Designing a minibinder against a Bacteroidota thioredoxin family protein

The target is a thioredoxin family protein from Bacteroidota.

Target sequence: MADMAQGNTQELQVLVFQRNDCSVCHAIEPKLKELFSRYALLQVKWIDVEEIPEMAGRYLVFTVPAVLLLYEGKEQFRLVRNFALSELEQKINKVLQYF

Starting binder sequence: SKLITVKELYKLEDELYVKYGEEGLLVSPEADFLFAFFFYLQRIRAREKGITKEEVAEKVAAFKEFLKEFKKFEEAAAAQ

Folding the sequences together gives this model.
């Protein structure tokens, strides 16, 4: 019995795609963790594209680092390779203003 | 000839991203996407069938020529 019109449990998920030999990925990782920690609603999953290539294929992630925000499984935005943390924060905040 | 590994393909991609960027081949979002997709396809080939280093070199050379022509196309379209 889903409550479709009222404050349903909302699933905001962040998928972070990276690989072990990616220096940009490693440089940004602690900054991403700090940023995400400021958002209680985000469930963050870290995906190594070499260990789980099926996940990269599933989401059509061709290069790393990549950050995808999903709401109930539906992609709201993605940022790939060359993005600023301020850009990521602005996009997260934009999505959250509609909840 | 020896098969290229997925790790070697990532390393080659990283090196060429810098080189092609310096040559002005990756300035548009479309070119950046095509570059990433090209290497994604090579990794698929490496995992499923195997691909030799020589075959990858041939495909990379052909892809670079494609990027040069794509850039000319983009510049001509922008001039209209």
């Amino acid at each position: 019995m889903a409550d479709m019109a009222q404050g349903n449990t909302q699933e905001l998920q962040v998928l972070v795609f990276q690989r072990n030999d990616c220096s940009v990925c490693h440089a940004i990782e602690p900054k991403l963790k700090e940023l995400f920690s400021r958002y209680a609603l985000l469930q963050v999953k870290w995906i190594d594209v070499e260990e789980i290539p099926e996940m990269a294929g599933r989401y059509l992630v061709f290069t790393v680092p990549a950050v995808l925000l999903l709401y109930e499984g539906k992609e709201q935005f993605r940022l790939v390779r060359n993005f600023a943390l301020s850009e990521l924060e602005q996009k997260i905040n934009k999505v959250l203003q509609y909840f | 000839s020896k098969l290229i590994t997925v790790k070697e393909l990532y390393k080659l991609e990283d090196e060429l991203y810098v080189k092609y960027g310096e040559e002005g081949l990756l300035v548009s979002p479309e070119a950046d996407f095509l570059f990433a997709f090209f290497f994604y396809l090579q990794r698929i080939r490496a995992r499923e069938k195997g691909i030799t280093k020589e075959e990858v070199a041939e495909k990379v050379a052909a892809f670079k020529e494609f990027l040069k022509e794509f850039k000319k196309f983009e510049e001509a379209a922008a001039a209209q």

All structures and changes in binding described here are computational predictions, not experimental observations.

The first trial makes Y10W/E22K/F37K, two mutations in the binder's first helix and one in its second. The starting design has no reliable placement on the target, so the old residues have no contacts to describe. The variant scores far above it and becomes the template, the design on which further mutations are made. W10 lies against target R19, V49, E50, T63 and V64, K37 rests on target F62, and K22 makes no lasting contact. The broad indole plausibly anchors the binder on these loop residues, though the three mutations share the credit.

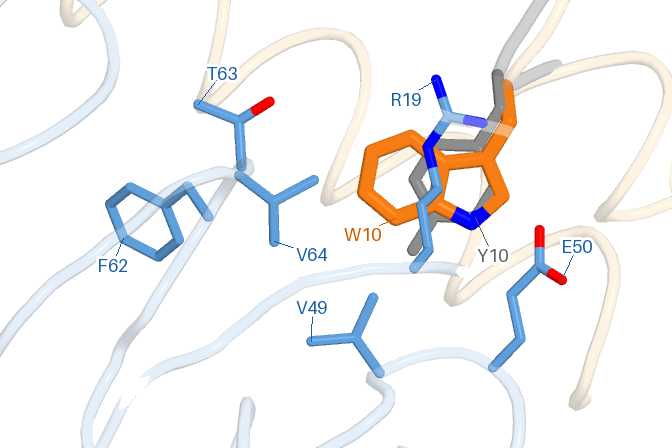
Y10W beside target R19, V49, E50, F62, T63 and V64, with the old side chain gray, the new one orange and target residues blue. In every panel, a dashed line is a polar contact in that particular model; the text goes by what most predictions agree on, which may be fewer bonds.

Next comes Y17N/R43W. In the template, Y17 leans on target R81 and hydrogen bonds to target N82, while R43 hydrogen bonds to the backbone of target F62. The pair scores far below the template and no longer docks convincingly. Asparagine is probably too short to stand in for tyrosine, and a rigid tryptophan may be unable to reach the backbone as arginine does.

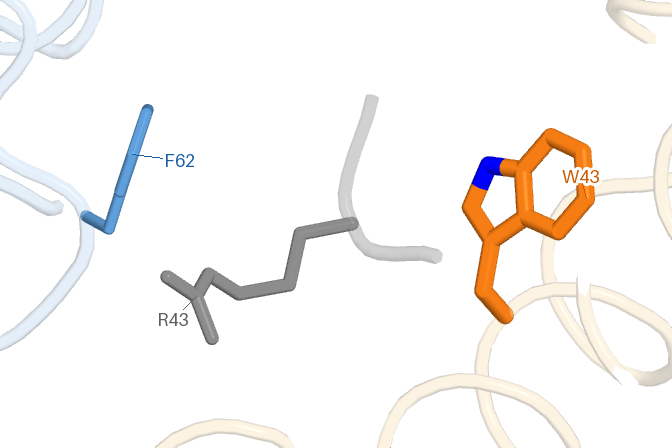
R43W near target F62, with the variant laid onto the earlier design's pose.

E13A/D14H/F35V changes two acids and an aromatic. Binder E13 hydrogen bonds to target T63 and forms a salt bridge with target R81, which binder F35 only grazes, and binder D14 pairs with target R19. The result scores far below the template, with no dependable binding mode. Removing the counter-charges to two target arginines at once is the likeliest cause.

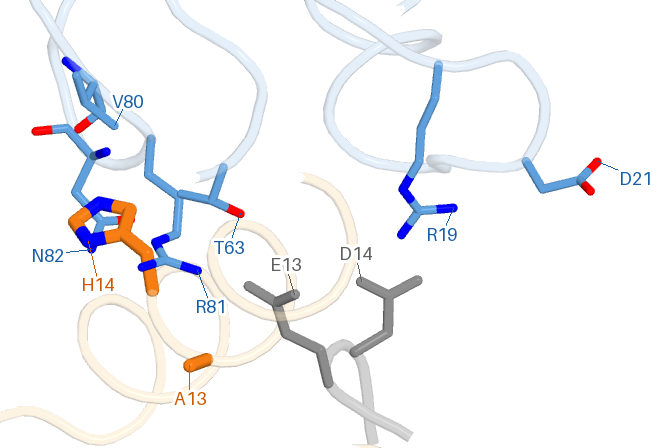
D14H and E13A near target R19, T63 and R81, with the variant superposed on the earlier design's pose.

With F35Y/Y40R, the ring that brushes target R81 gains a hydroxyl, and binder Y40, which sits against target F62, becomes arginine. This scores far below the template and leaves the placement uncertain. Since F35 is marginal to the interface, suspicion falls on position 40, where a flexible, charged chain may cover the target's phenyl ring poorly.

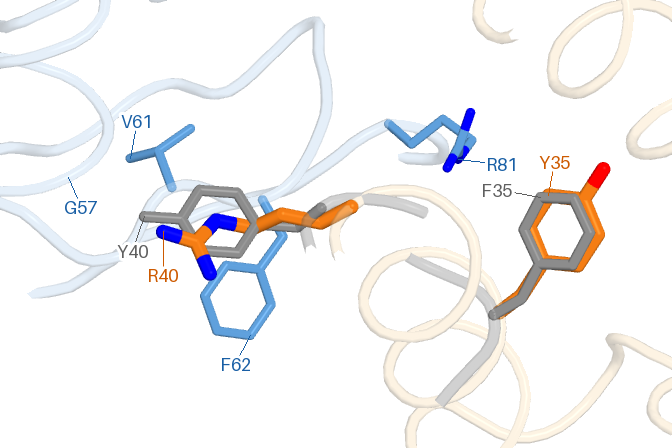
Y40R and F35Y with target G57, V61, F62 and R81.

The fifth trial is K7Q/Y17N/R47Q. Binder K7 forms salt bridges with target D21 and E50, Y17 engages target R81 and N82, and R47 lies against P53 in a target helix. Together the mutations score far below the template, and no clear complex emerges. Glutamine cannot offset the two acids as lysine does, but Y17N has now appeared in two losing variants and could account for much of the drop.

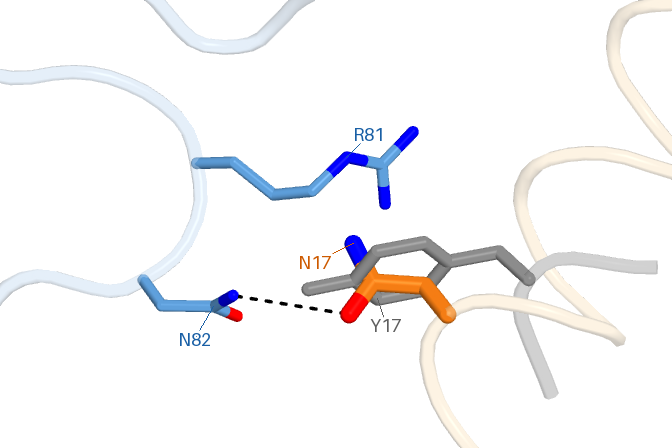
Y17N beside target R81 and N82.

E13D/Y40F shortens the acid that contacts target T63 and R81 and takes the hydroxyl off the ring next to target F62. The variant scores far below the template and cannot be placed reliably. The contacts do not readily explain so large a loss, as both charge and ring survive. Two small changes in fit may add up on this template.

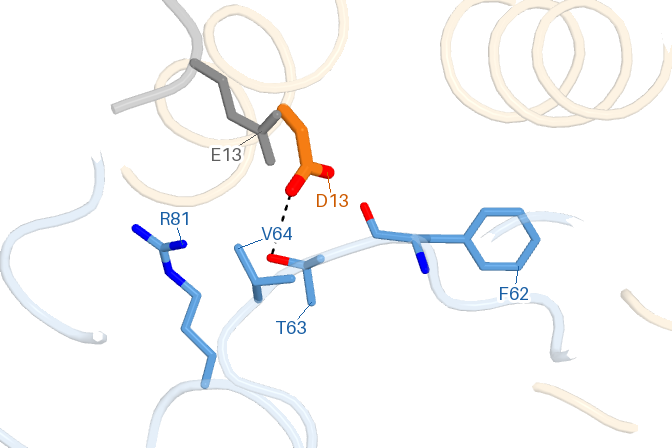
E13D with target F62, T63, V64 and R81.

F33L/I44V trims two hydrophobic residues in the second helix. F33 touches target F62, whereas I44 has no consistent partner on the target. This pair scores above the template and is carried forward. L33 still meets target F62, and V44 stays out of contact. Leucine may fit more comfortably beside the ring, although an indirect effect of V44 cannot be excluded.

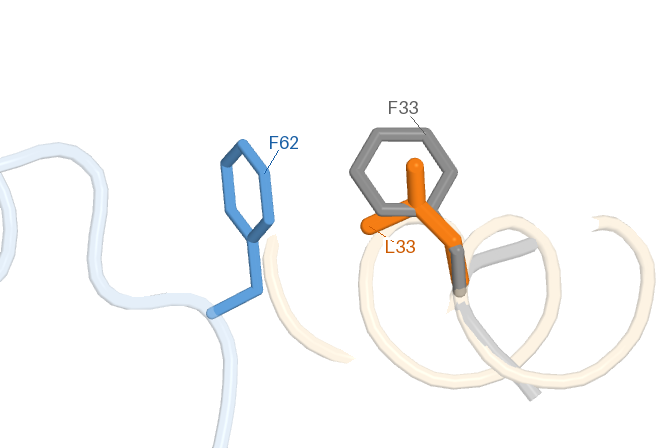
F33L next to target F62.

On that template, W10Y/R47K restores the original tyrosine at the patch formed by target R19, V49, E50, T63 and V64, and swaps the arginine on target P53 for lysine. It scores far below the template, losing any well-defined docking. That fits the idea that the patch needs tryptophan's larger surface, but the lysine may contribute too.

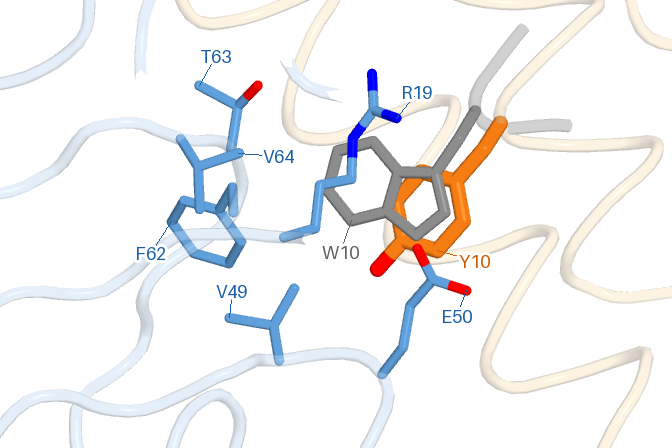
W10Y among target R19, V49, E50, F62, T63 and V64.

W10M/K37Q/R47F alters the same two contacts, along with the lysine lying on target F62. The variant scores far below the template, and its position on the target is unresolved. Methionine is hydrophobic but has no broad, flat face, so shape may matter at position 10. With three contacts changed together, that remains an inference.

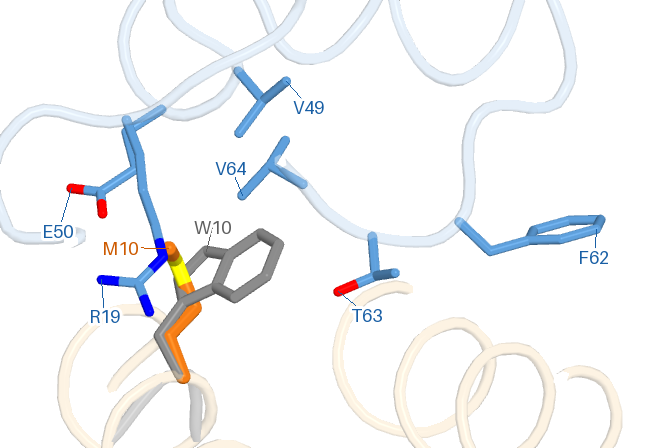
W10M near target R19, V49, E50, T63 and V64, with the variant overlaid on the earlier design's pose.

The tenth trial makes Y17F/D32E/Y40D. Binder Y17 contacts target R81 and N82, D32 forms a salt bridge with that same arginine, and Y40 covers target F62. This combination scores far below the template and yields no trustworthy complex. Phenylalanine lacks the hydroxyl that presumably bonds to target N82, and aspartate at 40 would put a short, charged group beside a nonpolar ring.

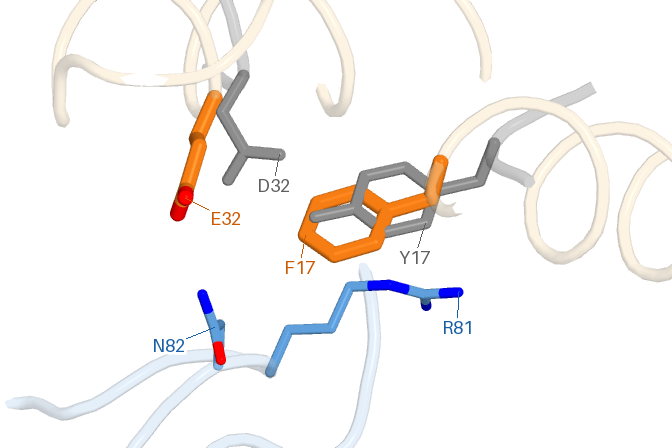
Y17F and D32E with target R81 and N82.

D32E/Y40F lengthens the acid paired with target R81 and removes the hydroxyl from the tyrosine on target F62. It scores below the template, though it still docks. E32 loses the salt bridge and only skims target N82. F40 contacts target G57 and F62, and binder A36 now meets F62 as well. An aromatic ring at 40 seems able to preserve the packing, and the cost could come from either the lost bridge or the missing hydroxyl.

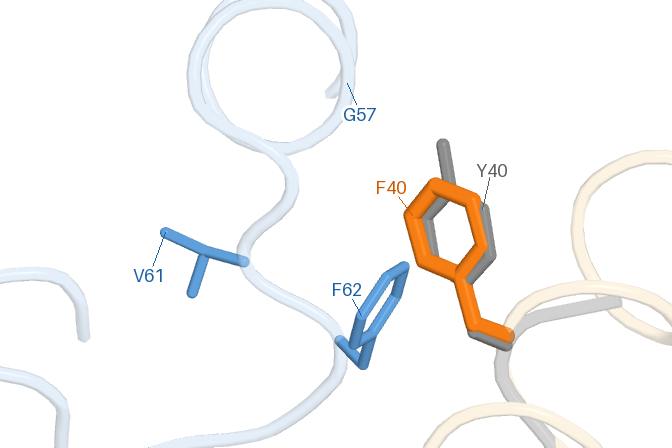
Y40F beside target G57, V61 and F62.

In E13D/V27P/Q42L, only E13 has regular target partners, T63 and R81. V27 lies in a binder loop and Q42 in the second helix. The variant scores above the template and replaces it. D13 keeps the salt bridge to target R81 but drops the hydrogen bond to T63, while P27 and L42 make no persistent contact. Elsewhere, binder A36 gains contact with target F62, and binder D32 loses its bridge to R81. These contacts alone do not explain the gain. Proline may stiffen the loop, or leucine may stabilize the helix. Aspartate at 13 is tolerated here, so the earlier loss with E13D probably depended on Y40F or on the older template.

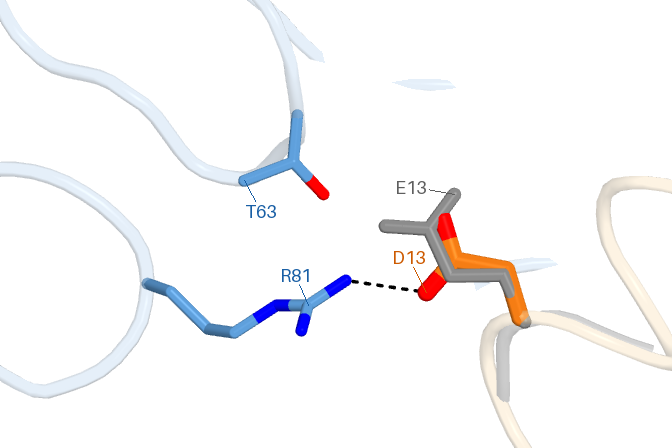
E13D beside target T63 and R81.

D13L/Y17H/Y40L then changes the acid bridging to target R81, the tyrosine on target R81 and N82, and the tyrosine on target F62. It scores far below the new template, with no settled binding mode. Leucine at 13 cannot pair with arginine, and the smaller side chains at 17 and 40 probably cover less of the target.

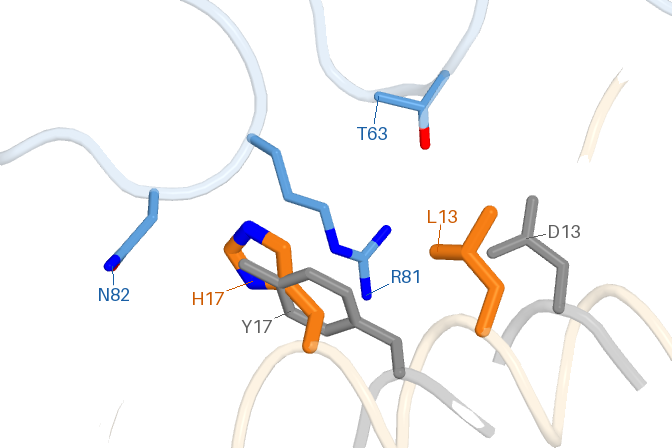
Y17H and D13L with target T63, R81 and N82.

W10Y/Y40I/R47K replaces the tryptophan on the patch around target V49 and V64, the tyrosine on target F62 and the arginine on target P53. This variant scores far below the template and finds no convincing placement. W10Y/R47K already fared as badly on the previous template, so the trial says little about isoleucine at 40.

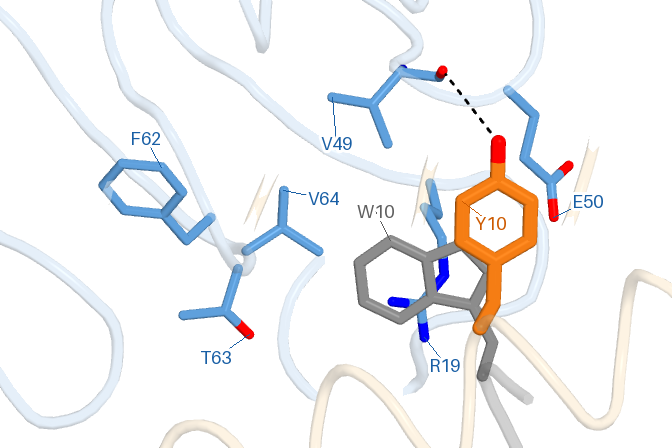
W10Y with target R19, V49, E50, F62, T63 and V64.

Both mutations in K37I/R43F concern target F62, since K37 lies against it and R43 hydrogen bonds to its backbone. The pair scores far below the template, and the docking becomes uncertain. A phenylalanine side chain cannot make that hydrogen bond, and branched isoleucine may lack lysine's reach. Simply adding hydrophobic residues around F62 does not appear to help.

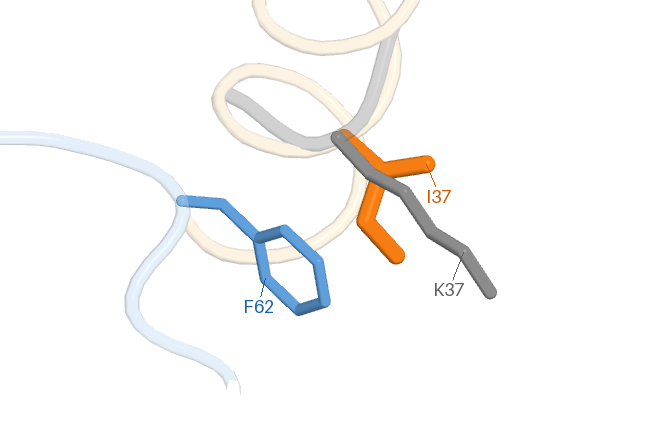
K37I next to target F62.

D14E/E30K lengthens the acid paired with target R19 and reverses a charge in the second helix that has no regular target contact. It scores about level with the template, which is kept. E14 still forms the salt bridge and K30 stays off the target, suggesting that the flexible arginine accommodates either acid.

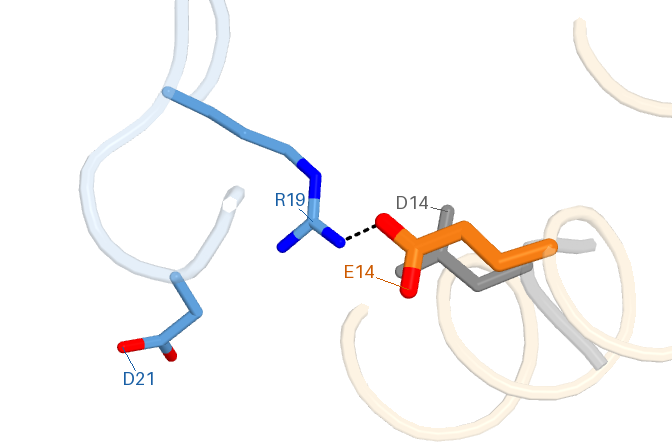
D14E beside target R19 and D21.

The best design is therefore the one from the twelfth trial, carrying Y10W/E13D/E22K/V27P/F33L/F37K/Q42L/I44V. It scores far above the starting design, and its interface is predicted with confidence.

Final binder sequence: SKLITVKELWKLDDELYVKYGKEGLLPSPEADLLFAKFFYLLRVRAREKGITKEEVAEKVAAFKEFLKEFKKFEEAAAAQ

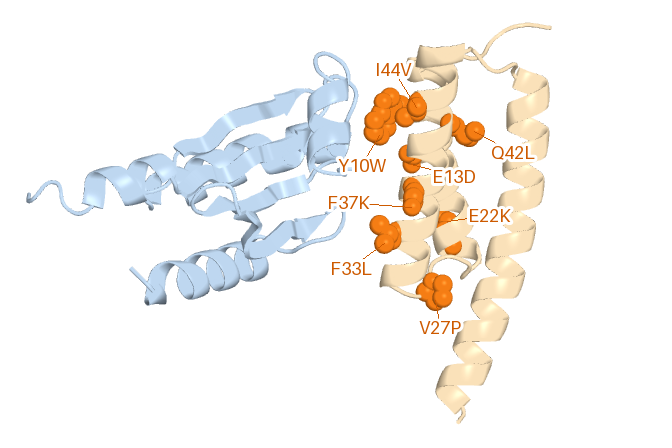
The whole final complex, with the target pale blue, the binder pale orange and side chains that differ from the start as orange spheres.

On the binder's first helix, the predictions favor tryptophan at 10, spread over target R19, V49, E50, T63 and V64, and tyrosine at 17 against target R81 and N82. Around these they favor complementary charges: lysine at 7 for target D21 and E50, an acid at 13 for target R81, and either acid at 14 for target R19. On the second helix, they favor surrounding target F62 with L33, a small A36, the long chain of K37 and the ring of Y40, while R43 bonds to its backbone and R47 rests on target P53. The salt bridge from binder D32 appears dispensable.

Because the mutations always came in groups, each single-position preference is an inference. Even so, predicted binding falls in every variant that replaces binder W10, Y17, Y40, R43 or R47, exchanges K37, or removes the charge at 7, 13 or 14, so those are the changes to avoid.